User: The target is a DUF952 domain-containing protein from Alphaproteobacteria, possibly just one domain of it.

Target sequence: MLLTALFIYKICTVAEWETFQNSGSFAGNTLDQETGYLHLSLPRQLPRIVEKYFGSQDGIVFLKISLEKVKENLKWEPNSKGDLFPHFYGILERDHVEEVFETLEEVLAQDPMEAFEKD

Starting minibinder: SEERRRRVEEVRAKIRQVLRELEAVRDPELKARIERILAAIAEELKDPEAGPETLRAYMRIAELLLEIVRAAIAAQ

Predicted complex (target, then binder):
């Protein structure tokens, strides 16, 4: 059951996003390719991902991903702490990207009531 | 660090402010949702791995929730 509209995101470097725009598709970063799926995130998961894997918001963008267009290839799989993350088993296409944000604050402002929803 | 402790306390202070003003919200479902979100943030603040980017994000969420609380009060 979908309790609310889910917003899901892919974090990219600015360079990755430029390449994605130019080629029309994105097969993932090094970690994504090593695991065999693209690592997407819910808004509530983004702060820790930025901190842990990117260190800061310098040089990254947040791609809002169309749940409708990617849902057939999403699997919700746990990390080491049991939190379920949306893993995308496919290649992102340009029309999967609904919106691009430069800051985490902009992303979280999209729906602050959903930022830490634990449903 | 000293800076991290200061940021954590700033977020906690904002949470306390939101909870105080939330008392005036009559909508029980909205009140319960905001309380759950604030409780989740408060729990996350206990994690020493929550660094400056994460703490800044938590402060921003608390600030946005305060705006929602104030709008709800003004509308009732």

How does this design sit?

Model: All structures and binding effects here are computed predictions, not measurements. The binder leans on its second and third helices. From helix 2, L30, R33, I34 and I37 gather around target M113, while A40 and I41 meet target F116. Binder E44 and the loop residue D47 form salt bridges with target R48. Helix 3 runs from target P47, V50 and E51, past L104 and L108, to P112. Each step is compared with the baseline, the best design so far.

User: Is the I37M variant a stronger or weaker binder than the baseline?

Model: Weaker, as predicted. I37 in helix 2 rests against target M113, and with methionine the binder cannot be placed reliably. A branched, less flexible side chain may fit better here. I37 stays.

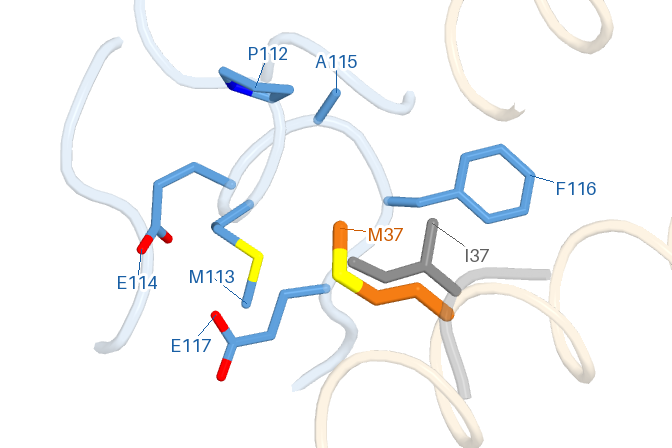
I37M near target M113 and F116, with the old side chain gray, the new one orange and target residues blue. Throughout, dashed lines are the polar contacts of just the one model drawn; the description keeps to bonds found in a majority of the models.

User: Could you estimate whether E53I strengthens, weakens or preserves binding?

Model: Strengthens it greatly, by this estimate. In helix 3, E53 touches target V50 and S56 and hydrogen-bonds to Q57. Isoleucine gives up that bond and lies against target V50, E51 and G55, keeping the backbone hydrogen bond to E51. It probably covers this nonpolar spot better and removes a negative charge beside the target's glutamate. E53I joins the baseline.

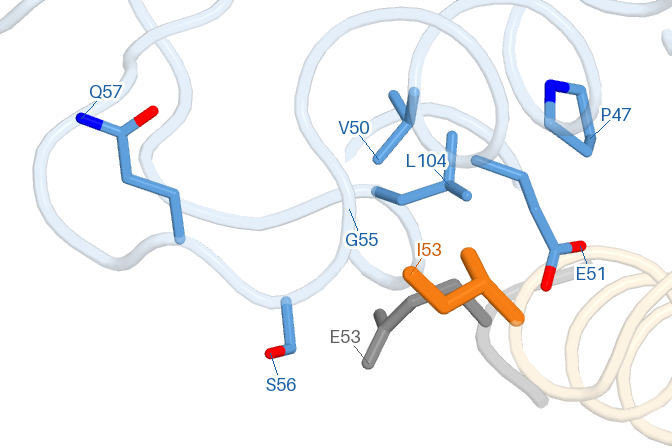
E53I among target V50, E51, G55 and Q57.

User: Can A57Y out-bind the baseline?

Model: No, it is predicted to fall short. A57 in helix 3 sits against target P47. Tyrosine also reaches target L104 and L108 and hydrogen-bonds to the P43 backbone, but binder R33 loses its bond to the target M113 backbone, and binder L64 leaves target A109. The ring may nudge the binder out of position, so alanine remains.

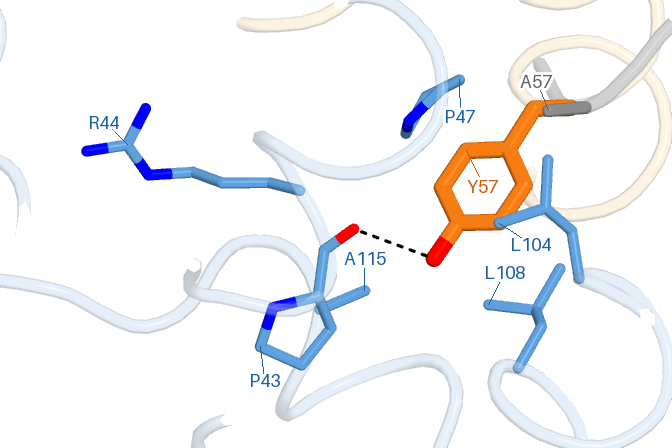
A57Y beside target P43, P47, L104 and L108.

User: If I34R were made, would you call the result stronger or weaker?

Model: Much weaker, in the prediction. I34 in helix 2 touches target M113, whereas arginine finds no lasting partner. Binder I41 and I68 also lose touch with target F116 and M113, respectively. A long, charged side chain seems to disturb this greasy patch.

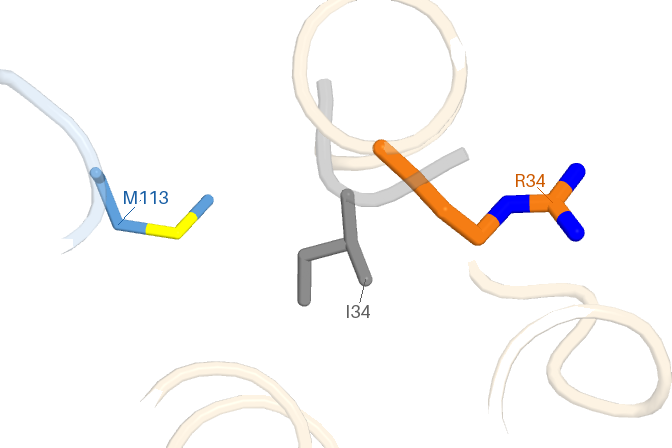
I34R next to target M113.

User: Could G51I cost the binder some of its grip?

Model: Yes, the predicted grip loosens sharply. Binder G51, in the loop before helix 3, makes a backbone hydrogen bond to target E51. With isoleucine, no dependable arrangement emerges. The loop may need glycine's backbone freedom, or lack room for a side chain.

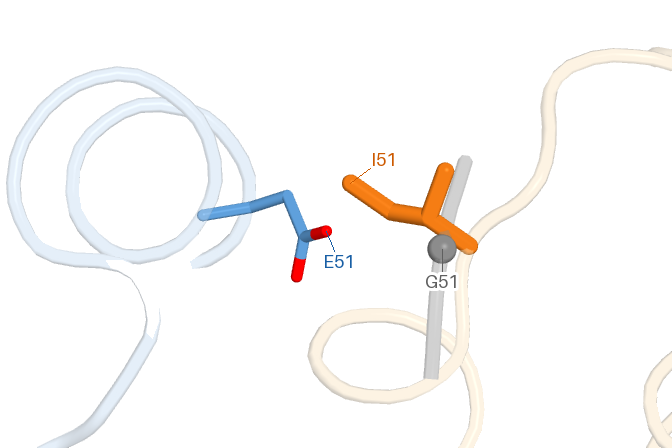
Binder G51I beside target E51.

User: How's binding affected by I53N+L65I?

Model: Very negatively, by prediction. In helix 3, I53 covers target V50, E51 and G55, while L65 only grazes P112 and M113. The variant has no trustworthy placement. Losing nonpolar cover at 53 is a plausible cause, but the swaps cannot be separated, and neither is kept.

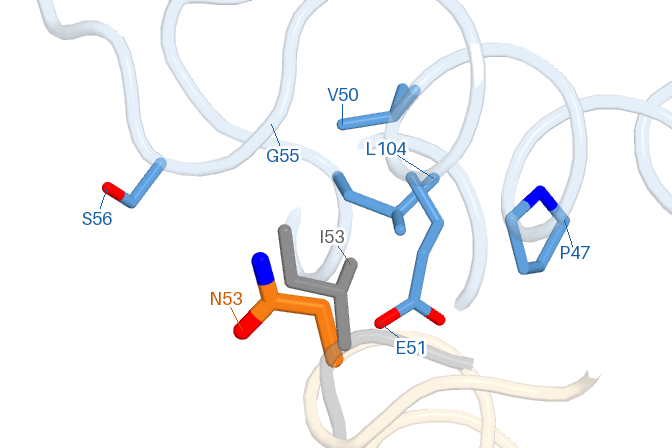
I53N near target V50, E51 and G55, with the variant laid onto the earlier design's pose.

User: Is A40Y+I53Y stronger or weaker than the baseline?

Model: Neither, it is predicted to be about on par. Binder A40 in helix 2 skims target F116, while Y40 meets target R44. Y53 keeps target V50 and E51, adds P47 and L104, and hydrogen-bonds to Q57. However, binder I41 and Y58 slip off target F116. Gains and losses may cancel, and the baseline stands.

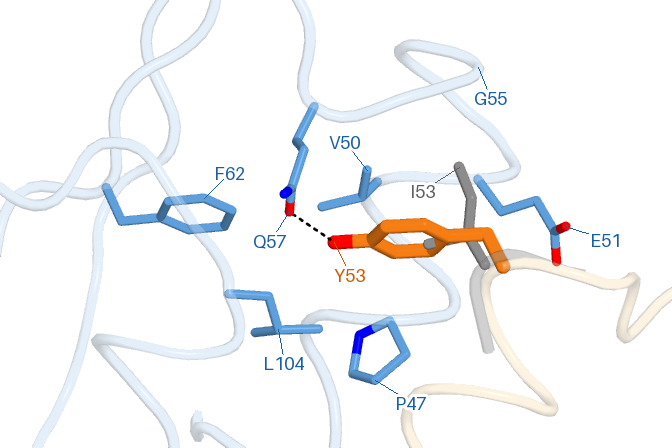
I53Y among target P47, V50, E51, Q57 and L104.

User: What's your best estimate for G51N+L65Y?

Model: It weakens binding greatly, by this estimate. The swaps replace the loop glycine bonded to target E51 and the leucine at the edge of target P112 and M113, leaving the binder's position uncertain. The glycine is a suspect, given G51I, though tyrosine could contribute.

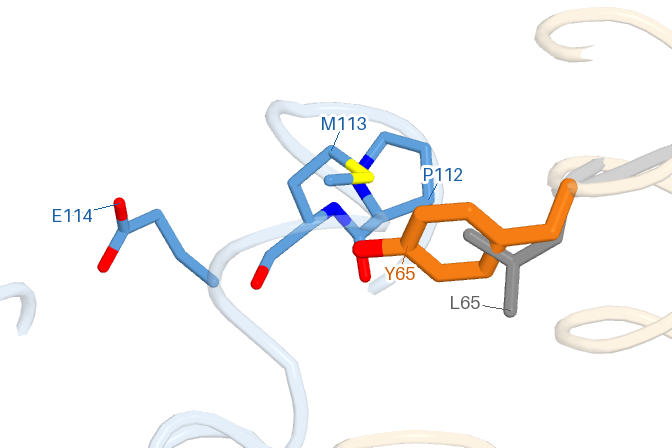
L65Y near target P112 and M113, with the variant laid onto the earlier design's pose.

User: Can G51P+L64V out-bind the baseline?

Model: No, it is expected to fall far short. Binder G51 bonds to target E51, and L64 in helix 3 lies against target A109 and P112. No convincing complex results. Proline restricts the backbone and valine has less reach than leucine, so either could be responsible.

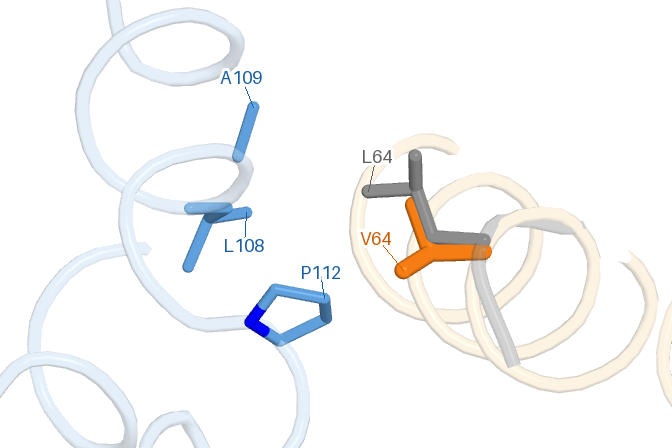
L64V near target L108, A109 and P112, with the variant laid onto the earlier design's pose.

User: Would you call the result of I34T stronger or weaker?

Model: Neither; predicted binding is comparable. Threonine only brushes target M113, where isoleucine sits firmly, while binder L30 picks up M113 and binder I68 picks up target P112. So the trouble with I34R probably lies more in arginine's size or charge than in losing isoleucine. The baseline keeps I34.

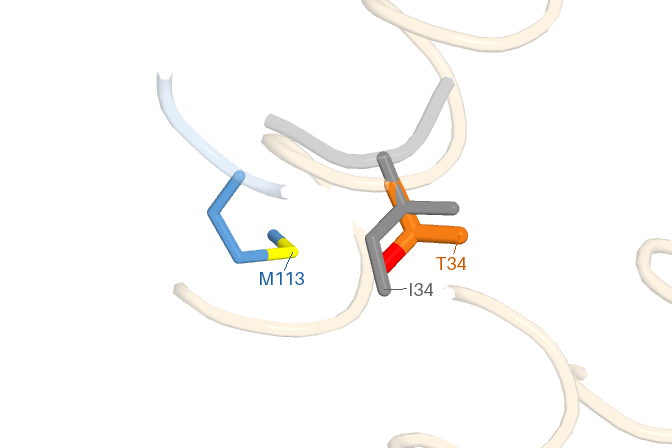
I34T next to target M113.

User: Could R60Y cost the binder some grip?

Model: No, the modelled grip tightens. In the baseline, R60 in helix 3 has no persistent target partner. Tyrosine settles against target E105 and L108, although binder R33 loses its bond to the target M113 backbone. The ring likely covers this part of the target helix better than a mobile arginine does. R60Y is carried forward.

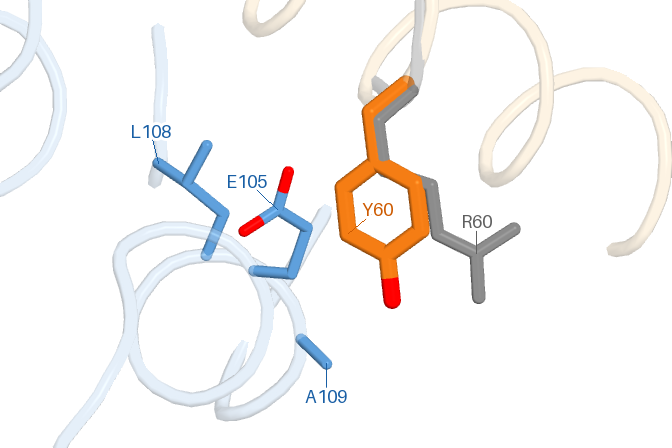
R60Y beside target E105 and L108.

User: How's binding affected by R36G+T54V?

Model: Positively, in the prediction. Glycine at 36 in helix 2 gives up a salt bridge with target E117. In helix 3, valine loses threonine's hydrogen bonds to target E51 but rests against P47, R48 and E51, and binder R56 gains a salt bridge with target E105. Valine may suit the proline and the neighbouring carbon chains, but neither swap can be credited alone. Both enter the baseline.

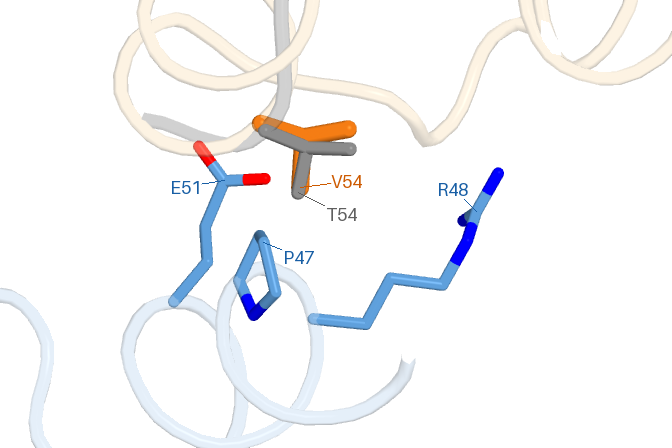
T54V against target P47, R48 and E51.

User: Is R33Y+D47E a stronger or weaker binder?

Model: Far weaker, as modelled. Binder R33 touches target M113 and pairs with E114 and E117; tyrosine instead meets P112 and F116. In the loop, binder D47 pairs with target R48 and K81, while glutamate keeps only K81. Binder I34 and I37 also come off target M113. The lost salt bridges may help hold the binder in register, though each swap's share is unknown.

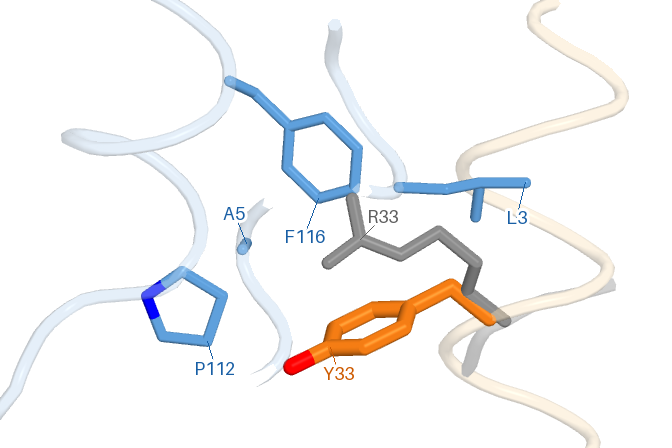
R33Y near target P112 and F116, with the old binder laid onto the new pose.

User: Does I53R+I68M strengthen, weaken or preserve binding?

Model: Weakens it heavily, by this estimate. These helix 3 isoleucines hold opposite ends of the site, I53 at target V50 and E51, and I68 at target P112 and M113. The variant cannot be positioned with any certainty. A charge at 53 may be unwelcome, as E53I suggests, but methionine's effect is not isolated.

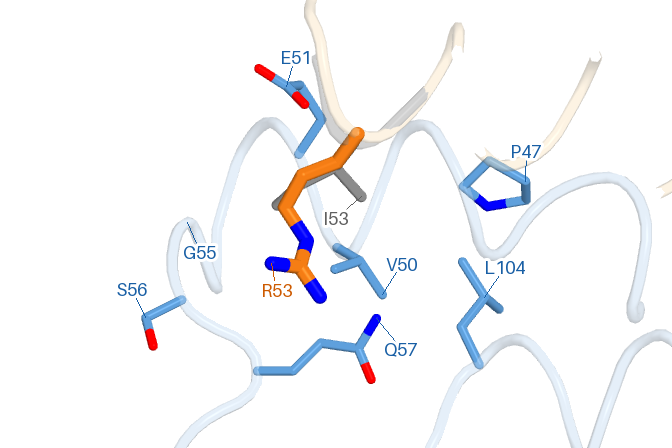
I53R among target V50, E51 and S56.

User: Can L30N out-bind the baseline?

Model: No, it is a predicted tie. L30 in helix 2 touches target M113, and asparagine lets go without apparent cost. That contact seems peripheral. The baseline is unchanged.

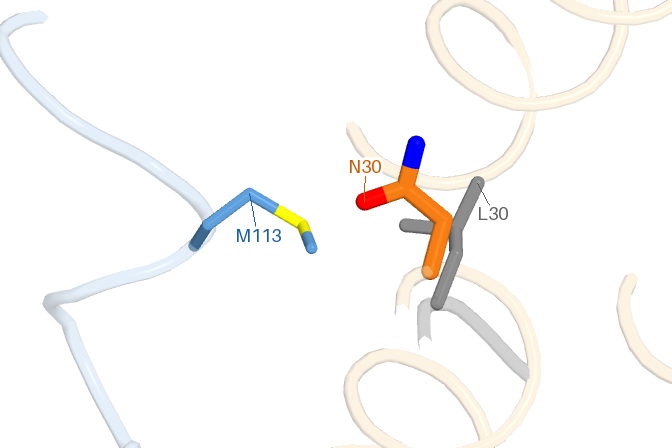
L30N near target M113.

User: Would A50K+V54H make a stronger or weaker binder?

Model: A much weaker one, by prediction. Binder A50 in the loop lies at the fringe of target R48 and E51, and V54 nestles against those residues and P47. The variant finds no reliable seat. Histidine may be too bulky, or lysine may be repelled by target R48.

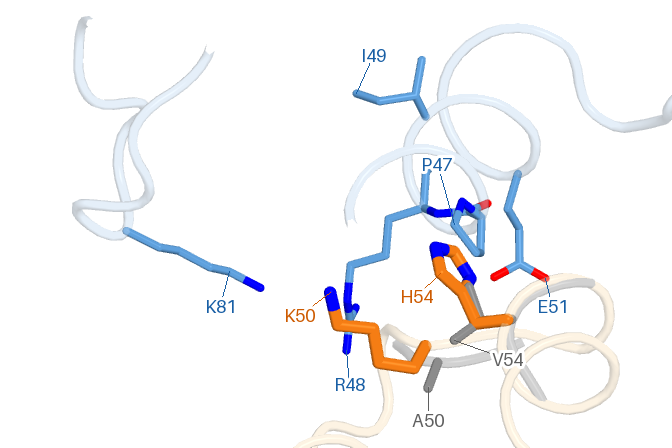
V54H+A50K near target P47, R48 and E51, with the variant laid onto the earlier design's pose.

User: Could A50L+L65F cost the binder some grip?

Model: No, the computed grip tightens. Like alanine, binder L50 only grazes target R48 and E51. Binder L65 just skims target M113, whereas phenylalanine rests on both P112 and M113. Meanwhile, binder I68 leaves M113 and binder R56 loses its salt bridge to target E105. The ring is a plausible source of the gain, but it is not tested alone. Both swaps are kept.

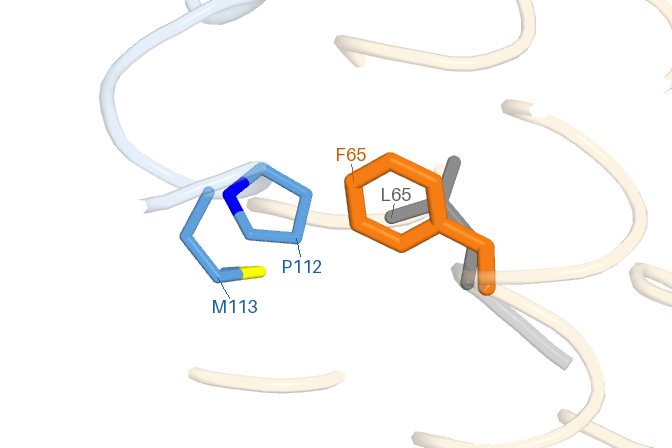
L65F against target P112 and M113.

User: Which design comes out best overall?

Model: The one carrying R36G+A50L+E53I+T54V+R60Y+L65F. It is predicted to bind far better than the start, and its modelled interface is confident.

Final sequence: SEERRRRVEEVRAKIRQVLRELEAVRDPELKARIEGILAAIAEELKDPELGPIVLRAYMYIAELFLEIVRAAIAAQ

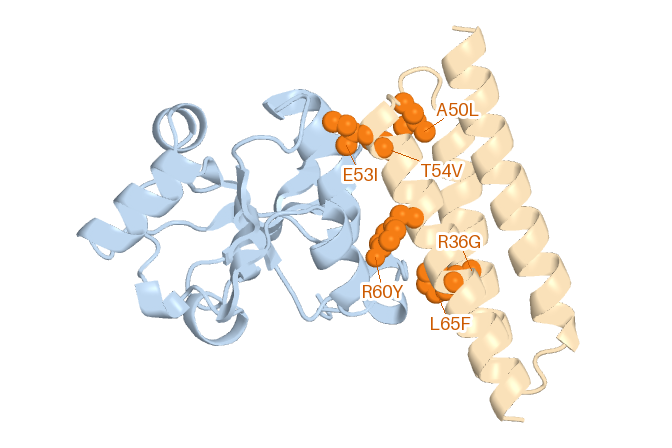
The final complex, with the target pale blue, the binder pale orange and side chains that differ from the start as orange spheres.

User: What does this target want from a binder?

Model: The predictions favor nonpolar cover along helix 3. Binder I53 and V54 fit target P47, V50 and E51, with E53I the clearest single gain. Next come a small residue at 57, an aromatic ring at 60 over target E105 and L108, and I61 against target L108 and F116. Binder L64, F65 and I68, with I34 and I37 from helix 2, surround target P112 and M113.

They also favor keeping glycine at binder 51 and the flanking charges: binder R33 for target E114 and E117, binder E44 for target R48, and binder D47 for target R48 and K81. Binder 30 tolerates asparagine, and 34 tolerates threonine.

The swaps to avoid, on these predictions, are methionine at binder 37, arginine at 34, tyrosine at 57 and replacement of G51. Asparagine or arginine at 53 and histidine at 54 also look risky, though that evidence comes only from paired swaps.